Researcher: The target is a DUF4258 domain-containing protein from Pseudomonadota, possibly just one domain of it. Its site combines a helix with nearby strands and loops, and the binder is an antibody Fv.

Target: MIRYDTHAEFQIVRRGIPLAWVEETLASPDETEVKDSKRSFLKCYTERGKMLRVVVRESDPRYVITAYFDRRKPCA

Starting Fv: VH: EVQLQESGPGLVKPSQSLSLTCTVTGYSITSESEWNWLRQLPGNKLEWMGYIDYLGITEYNPSLKRRISITRDTSKNQFFLQLNSVTTEDTATYYCARLRFVNKTLMAYWGQGTSVTVSS VL: DIQMTQTTSSLSASLGDRVTISCRASQDISKRLNWYQQKPDGTVKLLIYYADKLFSGVPSRFSGSGSGTDYSLTISNLDQDDIATYFCQQARGDPATFGGGTKLEIK

The two are predicted to dock like this:
Amino acid sequence: MIRYDTHAEFQIVRRGIPLAWVEETLASPDETEVKDSKRSFLKCYTERGKMLRVVVRESDPRYVITAYFDRRKPCA
Amino acid sequence: EVQLQESGPGLVKPSQSLSLTCTVTGYSITSESEWNWLRQLPGNKLEWMGYIDYLGITEYNPSLKRRISITRDTSKNQFFLQLNSVTTEDTATYYCARLRFVNKTLMAYWGQGTSVTVSS
Amino acid sequence: DIQMTQTTSSLSASLGDRVTISCRASQDISKRLNWYQQKPDGTVKLLIYYADKLFSGVPSRFSGSGSGTDYSLTISNLDQDDIATYFCQQARGDPATFGGGTKLEIK
């Protein structure tokens, strides 16, 4: 079951990110990264032309810290 | 008790950059909050400009057409607004503000505001 | 962008009166609606969030209501301290947007 940090769901909704896309990105990512005890799952959404980045705890990848479209990562 | 104070030049020439500082006391900017810039244009037109959050992630109003940059200095507990290529239409009162959403409760605290005139 | 409309730009009322300020969104905002008070000196304070929830320290004579696209702020038992401009703001989606404000004056 996906759990959201206190502030995360509030921000995700306002950023116009469907929660279903967060779920899809965790389930079927195009890329993953690990850095500084955080894991990122990334997935291209052609509707936005950008990679959605979902950041989770490394120790608990079902705990979402945040999600945003990464301006530095266009879809390739 | 969180307090926010805007500072910076009150007069900027067209085509230059507007730079403002928000100094935060009573709360760490690395603790859970969004650190916002807003402005009030003539005619009571309040506009959200953008924020930097406690993780350092930024979100900007698309209306500012990539002229905006929001950054922070966590060691000074400050965050900054830079608005490039200003025109007289950027004349406004600028506010910094803290937004925090915890346990389905919203907290919002604004600074006192600082007036900025863009003029030759 | 979601447009917020406050049709009434100013109101005059007497001490002790009850006034209602209206706000309309261009689309459903699902009660993600805040009310702010701006005093004449420029000071801005949150009054109401989530359409009808009173922010801490705000007098209970302030109340909010509405859903969908139509929202209102009610101020009961008007006090001299209530001289201010009142803004609605949607928090449904970025960018946050504000109504044009309603200035309240006491006669």

Modeller: Structures and binding effects here are all computed judgments of the interface, not measurements. Numbering runs sequentially along each chain, not by an antibody scheme. Binder residues carry VH or VL; the rest are the target's.

Researcher: What do VH E32K in CDR-H1 and VL G93R in CDR-L3 do?

Modeller: The modelled interface improves, making this design the incumbent. VH Glu32 sits near the like-charged Asp5, whereas lysine forms a salt bridge with it, plausibly turning repulsion into attraction. VL Arg93 reaches Gly16, where glycine only grazes Arg14. Either mutation could contribute.

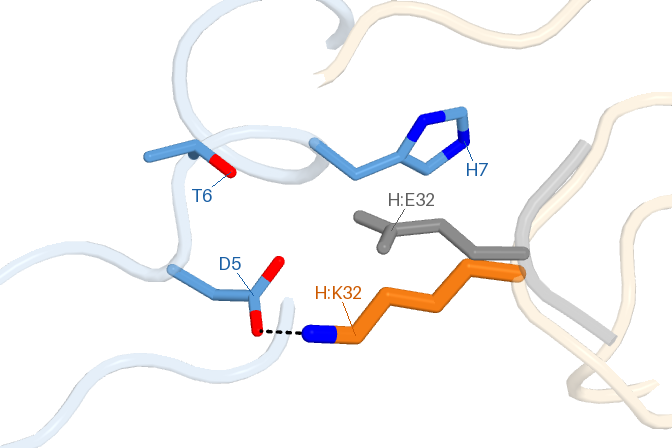
VH E32K beside Asp5, Thr6 and His7, with the old side chain gray, the new one orange and target residues blue. Here and below, any dashes link polar atoms that lie close in one sampled model; only those that persist from model to model count as bonds in the text.

Researcher: And VH Y51S and D53Y in CDR-H2, with R100P in CDR-H3?

Modeller: That scores far below the incumbent, with no reliable pose. VH Tyr51 normally hydrogen-bonds to Arg15, while VH Asp53 pairs with that arginine and bonds to Gln11. Losing this polar network may matter, though proline could also distort CDR-H3.

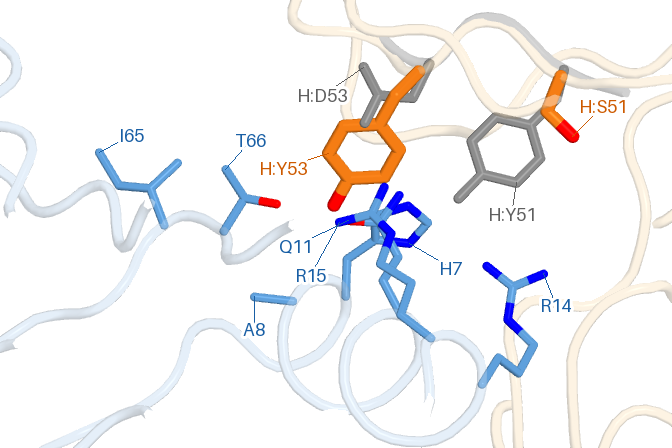
VH D53Y and Y51S laid onto the earlier pose, near Gln11, Arg14 and Arg15.

Researcher: What about VH E34D in CDR-H1, with VL R92Q and D94N in CDR-L3?

Modeller: Predicted binding is reduced. The shorter VH Asp34 keeps the Arg14 salt bridge but trades packing on His7 for a hydrogen bond. VL Asn94 loses its predecessor's charge pairing with Arg14, and VL position 92 stays peripheral. VH Asp53 also releases Gln11, so several small losses may add up.

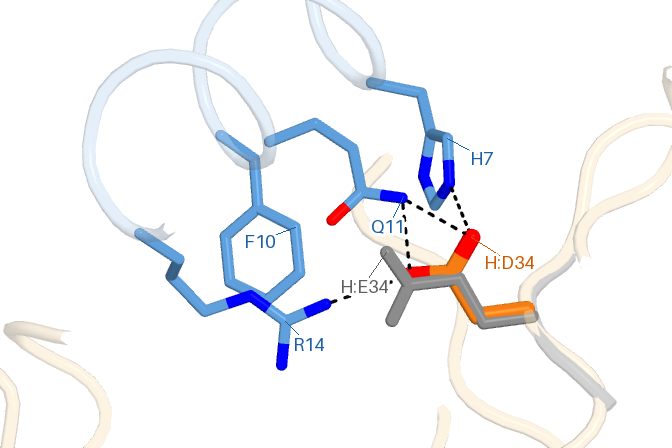
VH E34D among His7, Phe10, Gln11 and Arg14.

Researcher: How do VH S33L in CDR-H1 and VH T58D and Y60R in CDR-H2 fare?

Modeller: The calculation strongly disfavors them. VH Asp58 turns a hydrogen bond to Arg71 into a salt bridge, but VH Arg60 puts positive charge beside that same arginine, where tyrosine simply packs. Repulsion may outweigh the gain. VH position 33 also loses its faint touch on His7.

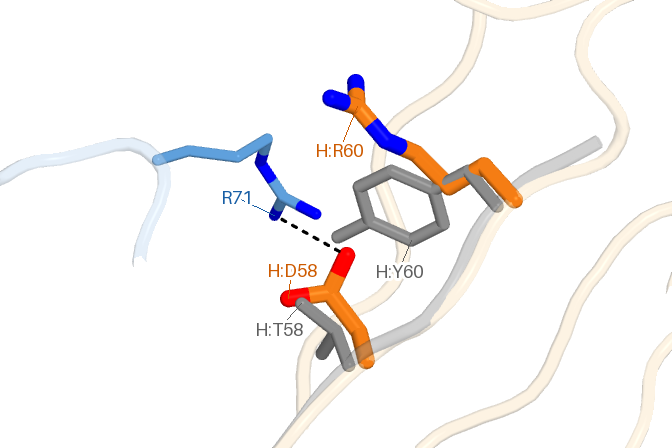
VH T58D and Y60R around Arg71.

Researcher: Suppose the mutations are VH I57T in CDR-H2 and R100H in CDR-H3.

Modeller: The design scores far lower, and its placement is uncertain. VH Ile57 rests against Thr66 and Tyr68 on the target's strands, a patch that may suit polar threonine poorly. VH Arg100 has no lasting target contact, so any effect there is probably indirect.

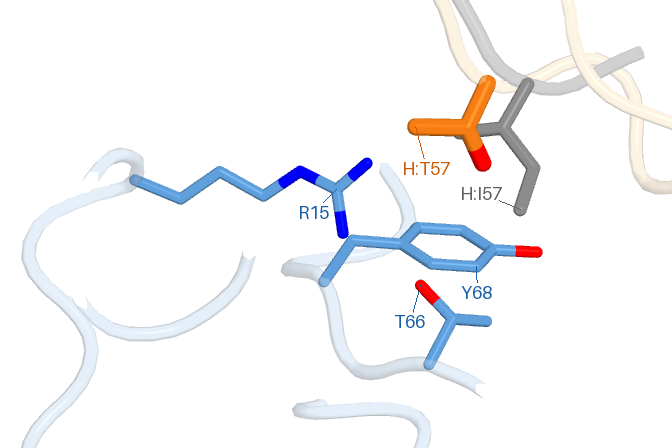
VH I57T near Arg15, Thr66 and Tyr68.

Researcher: What happens with VH F101Y in CDR-H3, plus VL A91L and D94N?

Modeller: Predicted binding is improved, and all three carry forward. VH Phe101 packs against Phe10; tyrosine keeps that, extends over His7 and Gln11, and hydrogen-bonds to Gln11, plausibly through its added hydroxyl. VH Leu106 now meets Phe10 too. VL Leu91 only brushes Arg14, and VL Asn94 retains the backbone bond to it without the salt bridge. Tyrosine is the likeliest contributor, but it is not isolated.

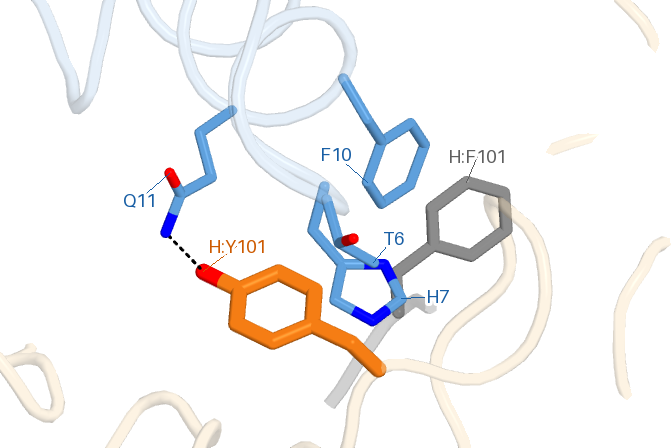
VH F101Y with Thr6, His7, Phe10 and Gln11.

Researcher: From there, what about VH K32R, Y54L and Y101G?

Modeller: The modelled interface deteriorates sharply, leaving no dependable pose. Glycine removes the ring lying against the helix, a likely cost. Arginine keeps the charge facing Asp5, and VH Tyr54 in CDR-H2 has only glancing contacts, so those mutations are harder to judge.

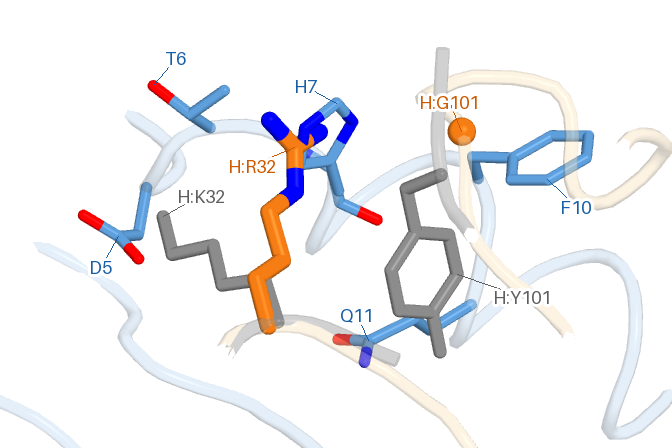
VH K32R and Y101G laid onto the earlier pose, near Asp5, His7, Phe10 and Gln11.

Researcher: And VH K32Y, Y54S and T58W?

Modeller: They score far below the incumbent. VH Tyr32 reaches His7 and Gln11 but gives up the Asp5 salt bridge, and VH Ser54 falls out of contact. VH Trp58 packs on Arg71 in place of threonine's side-chain hydrogen bond, while VH Tyr60 loses Arg71 and VH Leu55 loses Thr66. Extra aromatic bulk seems a poor substitute for these interactions.

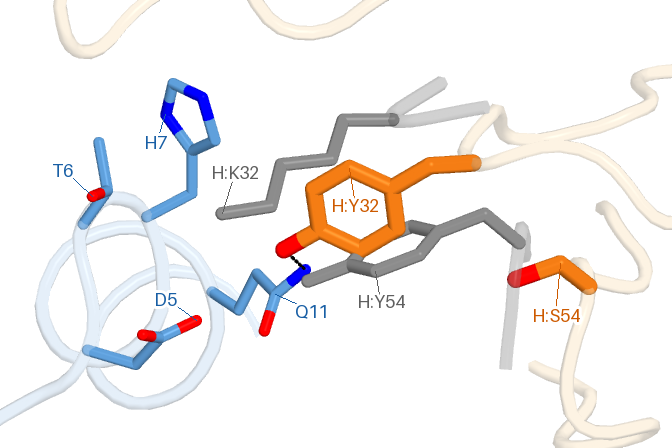
VH K32Y and Y54S near Asp5, Thr6, His7 and Gln11.

Researcher: How about VH E59L in CDR-H2 with VL R32M in CDR-L1?

Modeller: Predicted binding is greatly reduced. VH Glu59 both packs against Arg15 and pairs with its charge; leucine hardly reaches it. Neighboring VH Thr58 loses its bonds to Arg71. VL Met32 packs on Phe10, which arginine only skims, but apparently cannot compensate.

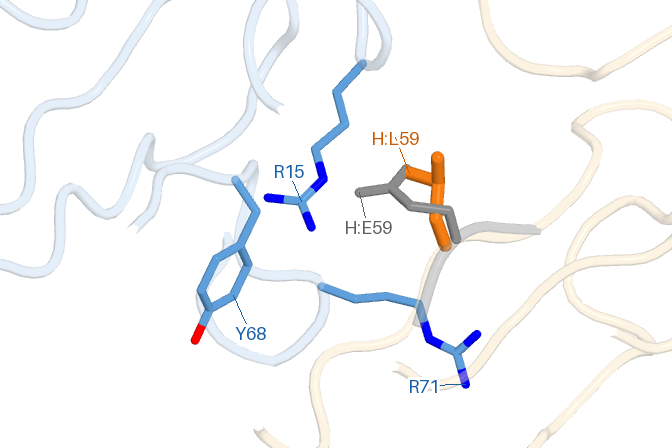
VH E59L with Arg15, Tyr68 and Arg71.

Researcher: What if VH K32Y comes with K104I and L106K in CDR-H3?

Modeller: This is heavily disfavored, and no convincing pose emerges. It removes the charge partner of Asp5 and replaces the leucine against Phe10 with a charged residue; both are plausible costs. VH Lys104 has only marginal contact with Phe10 to lose.

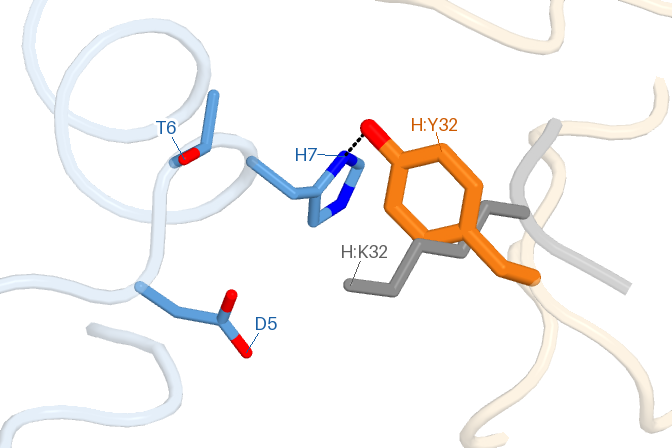
VH K32Y beside Asp5, Thr6 and His7.

Researcher: Consider VH Y54T and Y60Q with VL R93D.

Modeller: The design scores much lower, with its docking unresolved. In the incumbent, VL Arg93 bonds to the Val13 backbone and lies against Gly16. Aspartate is short and cannot donate that hydrogen bond. The ring against Arg71 and the peripheral VH Tyr54 also go, so the cause may be shared.

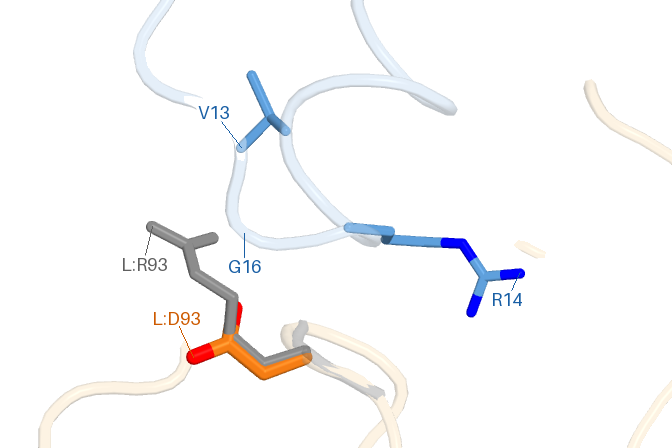
VL R93D laid onto the earlier pose, near Val13, Arg14 and Gly16.

Researcher: What do VH Y60S and L106E do alongside VL L91I?

Modeller: The modelled interface deteriorates badly. VH Ser60 no longer reaches Arg71, VH Glu106 leaves Phe10, and VH Tyr101 loses its Phe10 packing too. VL Ile91 merely skirts Phe10 and Arg14. Uncovering the hydrophobic Phe10 ring is probably part of the cost.

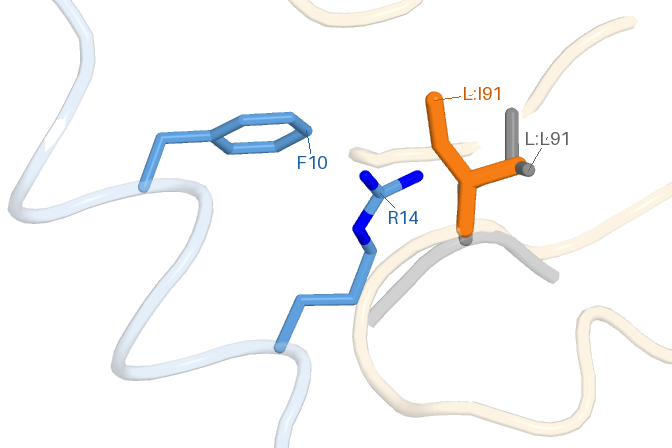
VL L91I near Phe10 and Arg14.

Researcher: And VH K32E, Y101K and T105I?

Modeller: These score below the incumbent. VH Glu32 exchanges the Asp5 salt bridge for contacts with His7, and VH Lys101 keeps little of tyrosine's hold on the helix. VH Ile105 in CDR-H3 loses a faint Phe10 contact. Other CDR-H3 residues pick up His7, perhaps softening the loss.

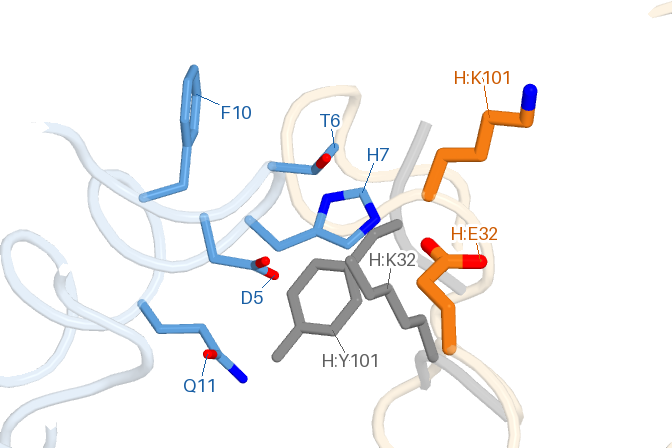
VH Y101K and K32E with Asp5, His7, Phe10 and Gln11.

Researcher: How do VH I57L and E59D with VL L91I compare?

Modeller: The calculation disfavors them. VH Leu57 keeps Tyr68 but not Thr66, and VL Ile91 remains marginal. VH Asp59 preserves the negative charge yet loses the Arg15 salt bridge, suggesting that this position needs glutamate's reach as well as its charge.

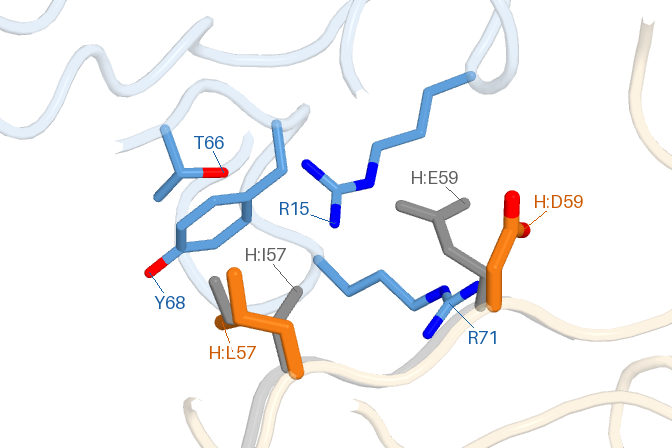
VH I57L and E59D near Arg15, Thr66, Tyr68 and Arg71.

Researcher: What about VH L55Y in CDR-H2, with VH Y101E and VL L91I?

Modeller: Predicted binding is sharply reduced. VH position 55 shifts its packing from Thr66 to Ile65. VH Glu101 still meets Phe10 but loses His7 and Gln11, consistent with a broad ring suiting this surface. VL Ile91 again makes only light contact.

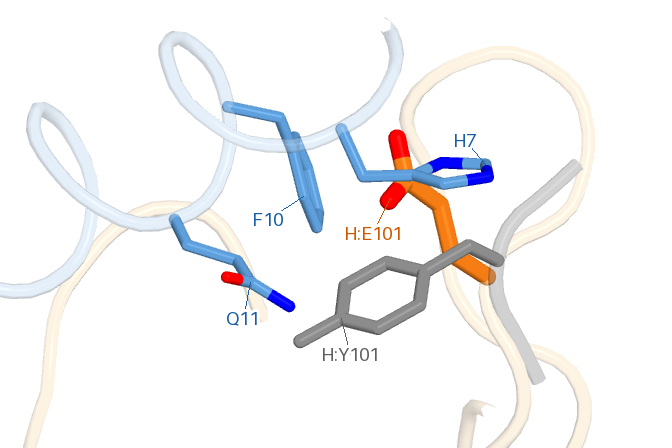
VH Y101E with His7, Phe10 and Gln11.

Researcher: And VH Y54R, I57S and T105I?

Modeller: That design scores far lower. VH Arg54 drifts from Asp5, Thr6 and Gln11 toward Ile65, and VH Ser57 keeps Tyr68 but loses Thr66, offering little nonpolar surface. VH Ile105 is out of contact, and VH Tyr101 slips off Phe10. Weaker packing on both strand and helix may explain it.

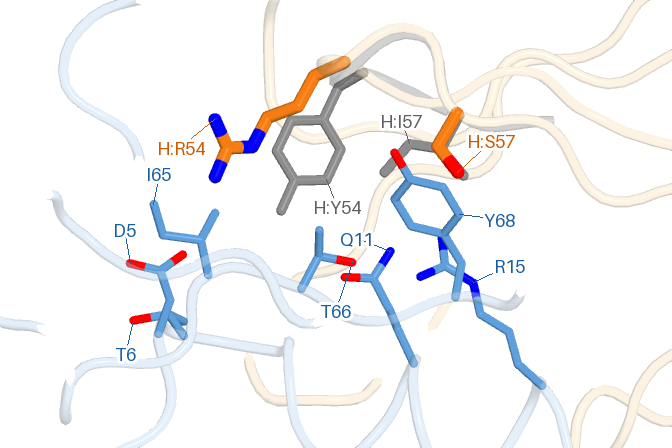
VH I57S and Y54R near Asp5, Gln11, Ile65, Thr66 and Tyr68.

Researcher: What about VH I57V with N103D and M107E in CDR-H3?

Modeller: The modelled interface improves, so this becomes the incumbent. VH Val57 stays nonpolar and keeps Tyr68, though not Thr66, while VH Tyr51 regains a hydrogen bond to Arg15. VH position 103 still only grazes His7, and VH position 107 remains out of contact. The added acids might complement this arginine-rich site, but the contacts do not clearly explain the gain.

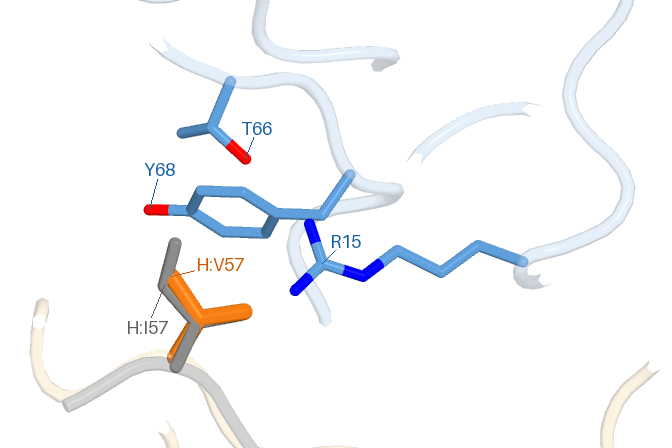
VH I57V near Arg15, Thr66 and Tyr68.

Researcher: Which design is best overall?

Modeller: That one, which scores far above the start and has a confidently predicted interface. It carries VH E32K, I57V, F101Y, N103D and M107E, plus VL A91L, G93R and D94N.

Final Fv: VH: EVQLQESGPGLVKPSQSLSLTCTVTGYSITSKSEWNWLRQLPGNKLEWMGYIDYLGVTEYNPSLKRRISITRDTSKNQFFLQLNSVTTEDTATYYCARLRYVDKTLEAYWGQGTSVTVSS VL: DIQMTQTTSSLSASLGDRVTISCRASQDISKRLNWYQQKPDGTVKLLIYYADKLFSGVPSRFSGSGSGTDYSLTISNLDQDDIATYFCQQLRRNPATFGGGTKLEIK

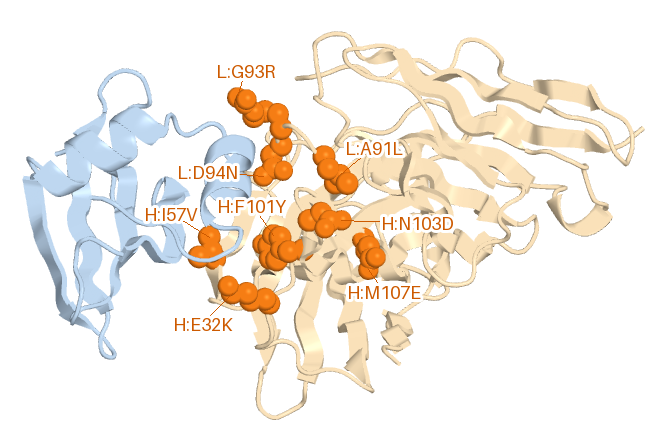
The whole final complex, target pale blue and binder pale orange, with side chains that differ from the start as orange spheres.

Researcher: So what does this target want from a binder?

Modeller: Because mutations come in groups, the preferences at single positions are inferences. The predictions favor charges matched locally: lysine at VH 32 for Asp5, glutamate at VH 34 for Arg14, and aspartate at VH 53 with a full-length glutamate at VH 59 for Arg15, supported by VH Tyr51.

On the helix, they favor VH Tyr101 across His7, Phe10 and Gln11, with hydrophobic VH Leu106 beside Phe10. At its end, VL Arg93 and Asn94 bond to the target's backbone. The strands suit modest nonpolar side chains, VH Leu55 and Val57, while Arg71 takes hydrogen bonds from VH Thr58 and packing from VH Tyr60.

They argue against placing like charges beside Asp5 or Arg71, shortening the acids facing Arg14 and Arg15, putting polar residues at VH 57, and replacing the side chains that cover Phe10 with charged ones or glycine.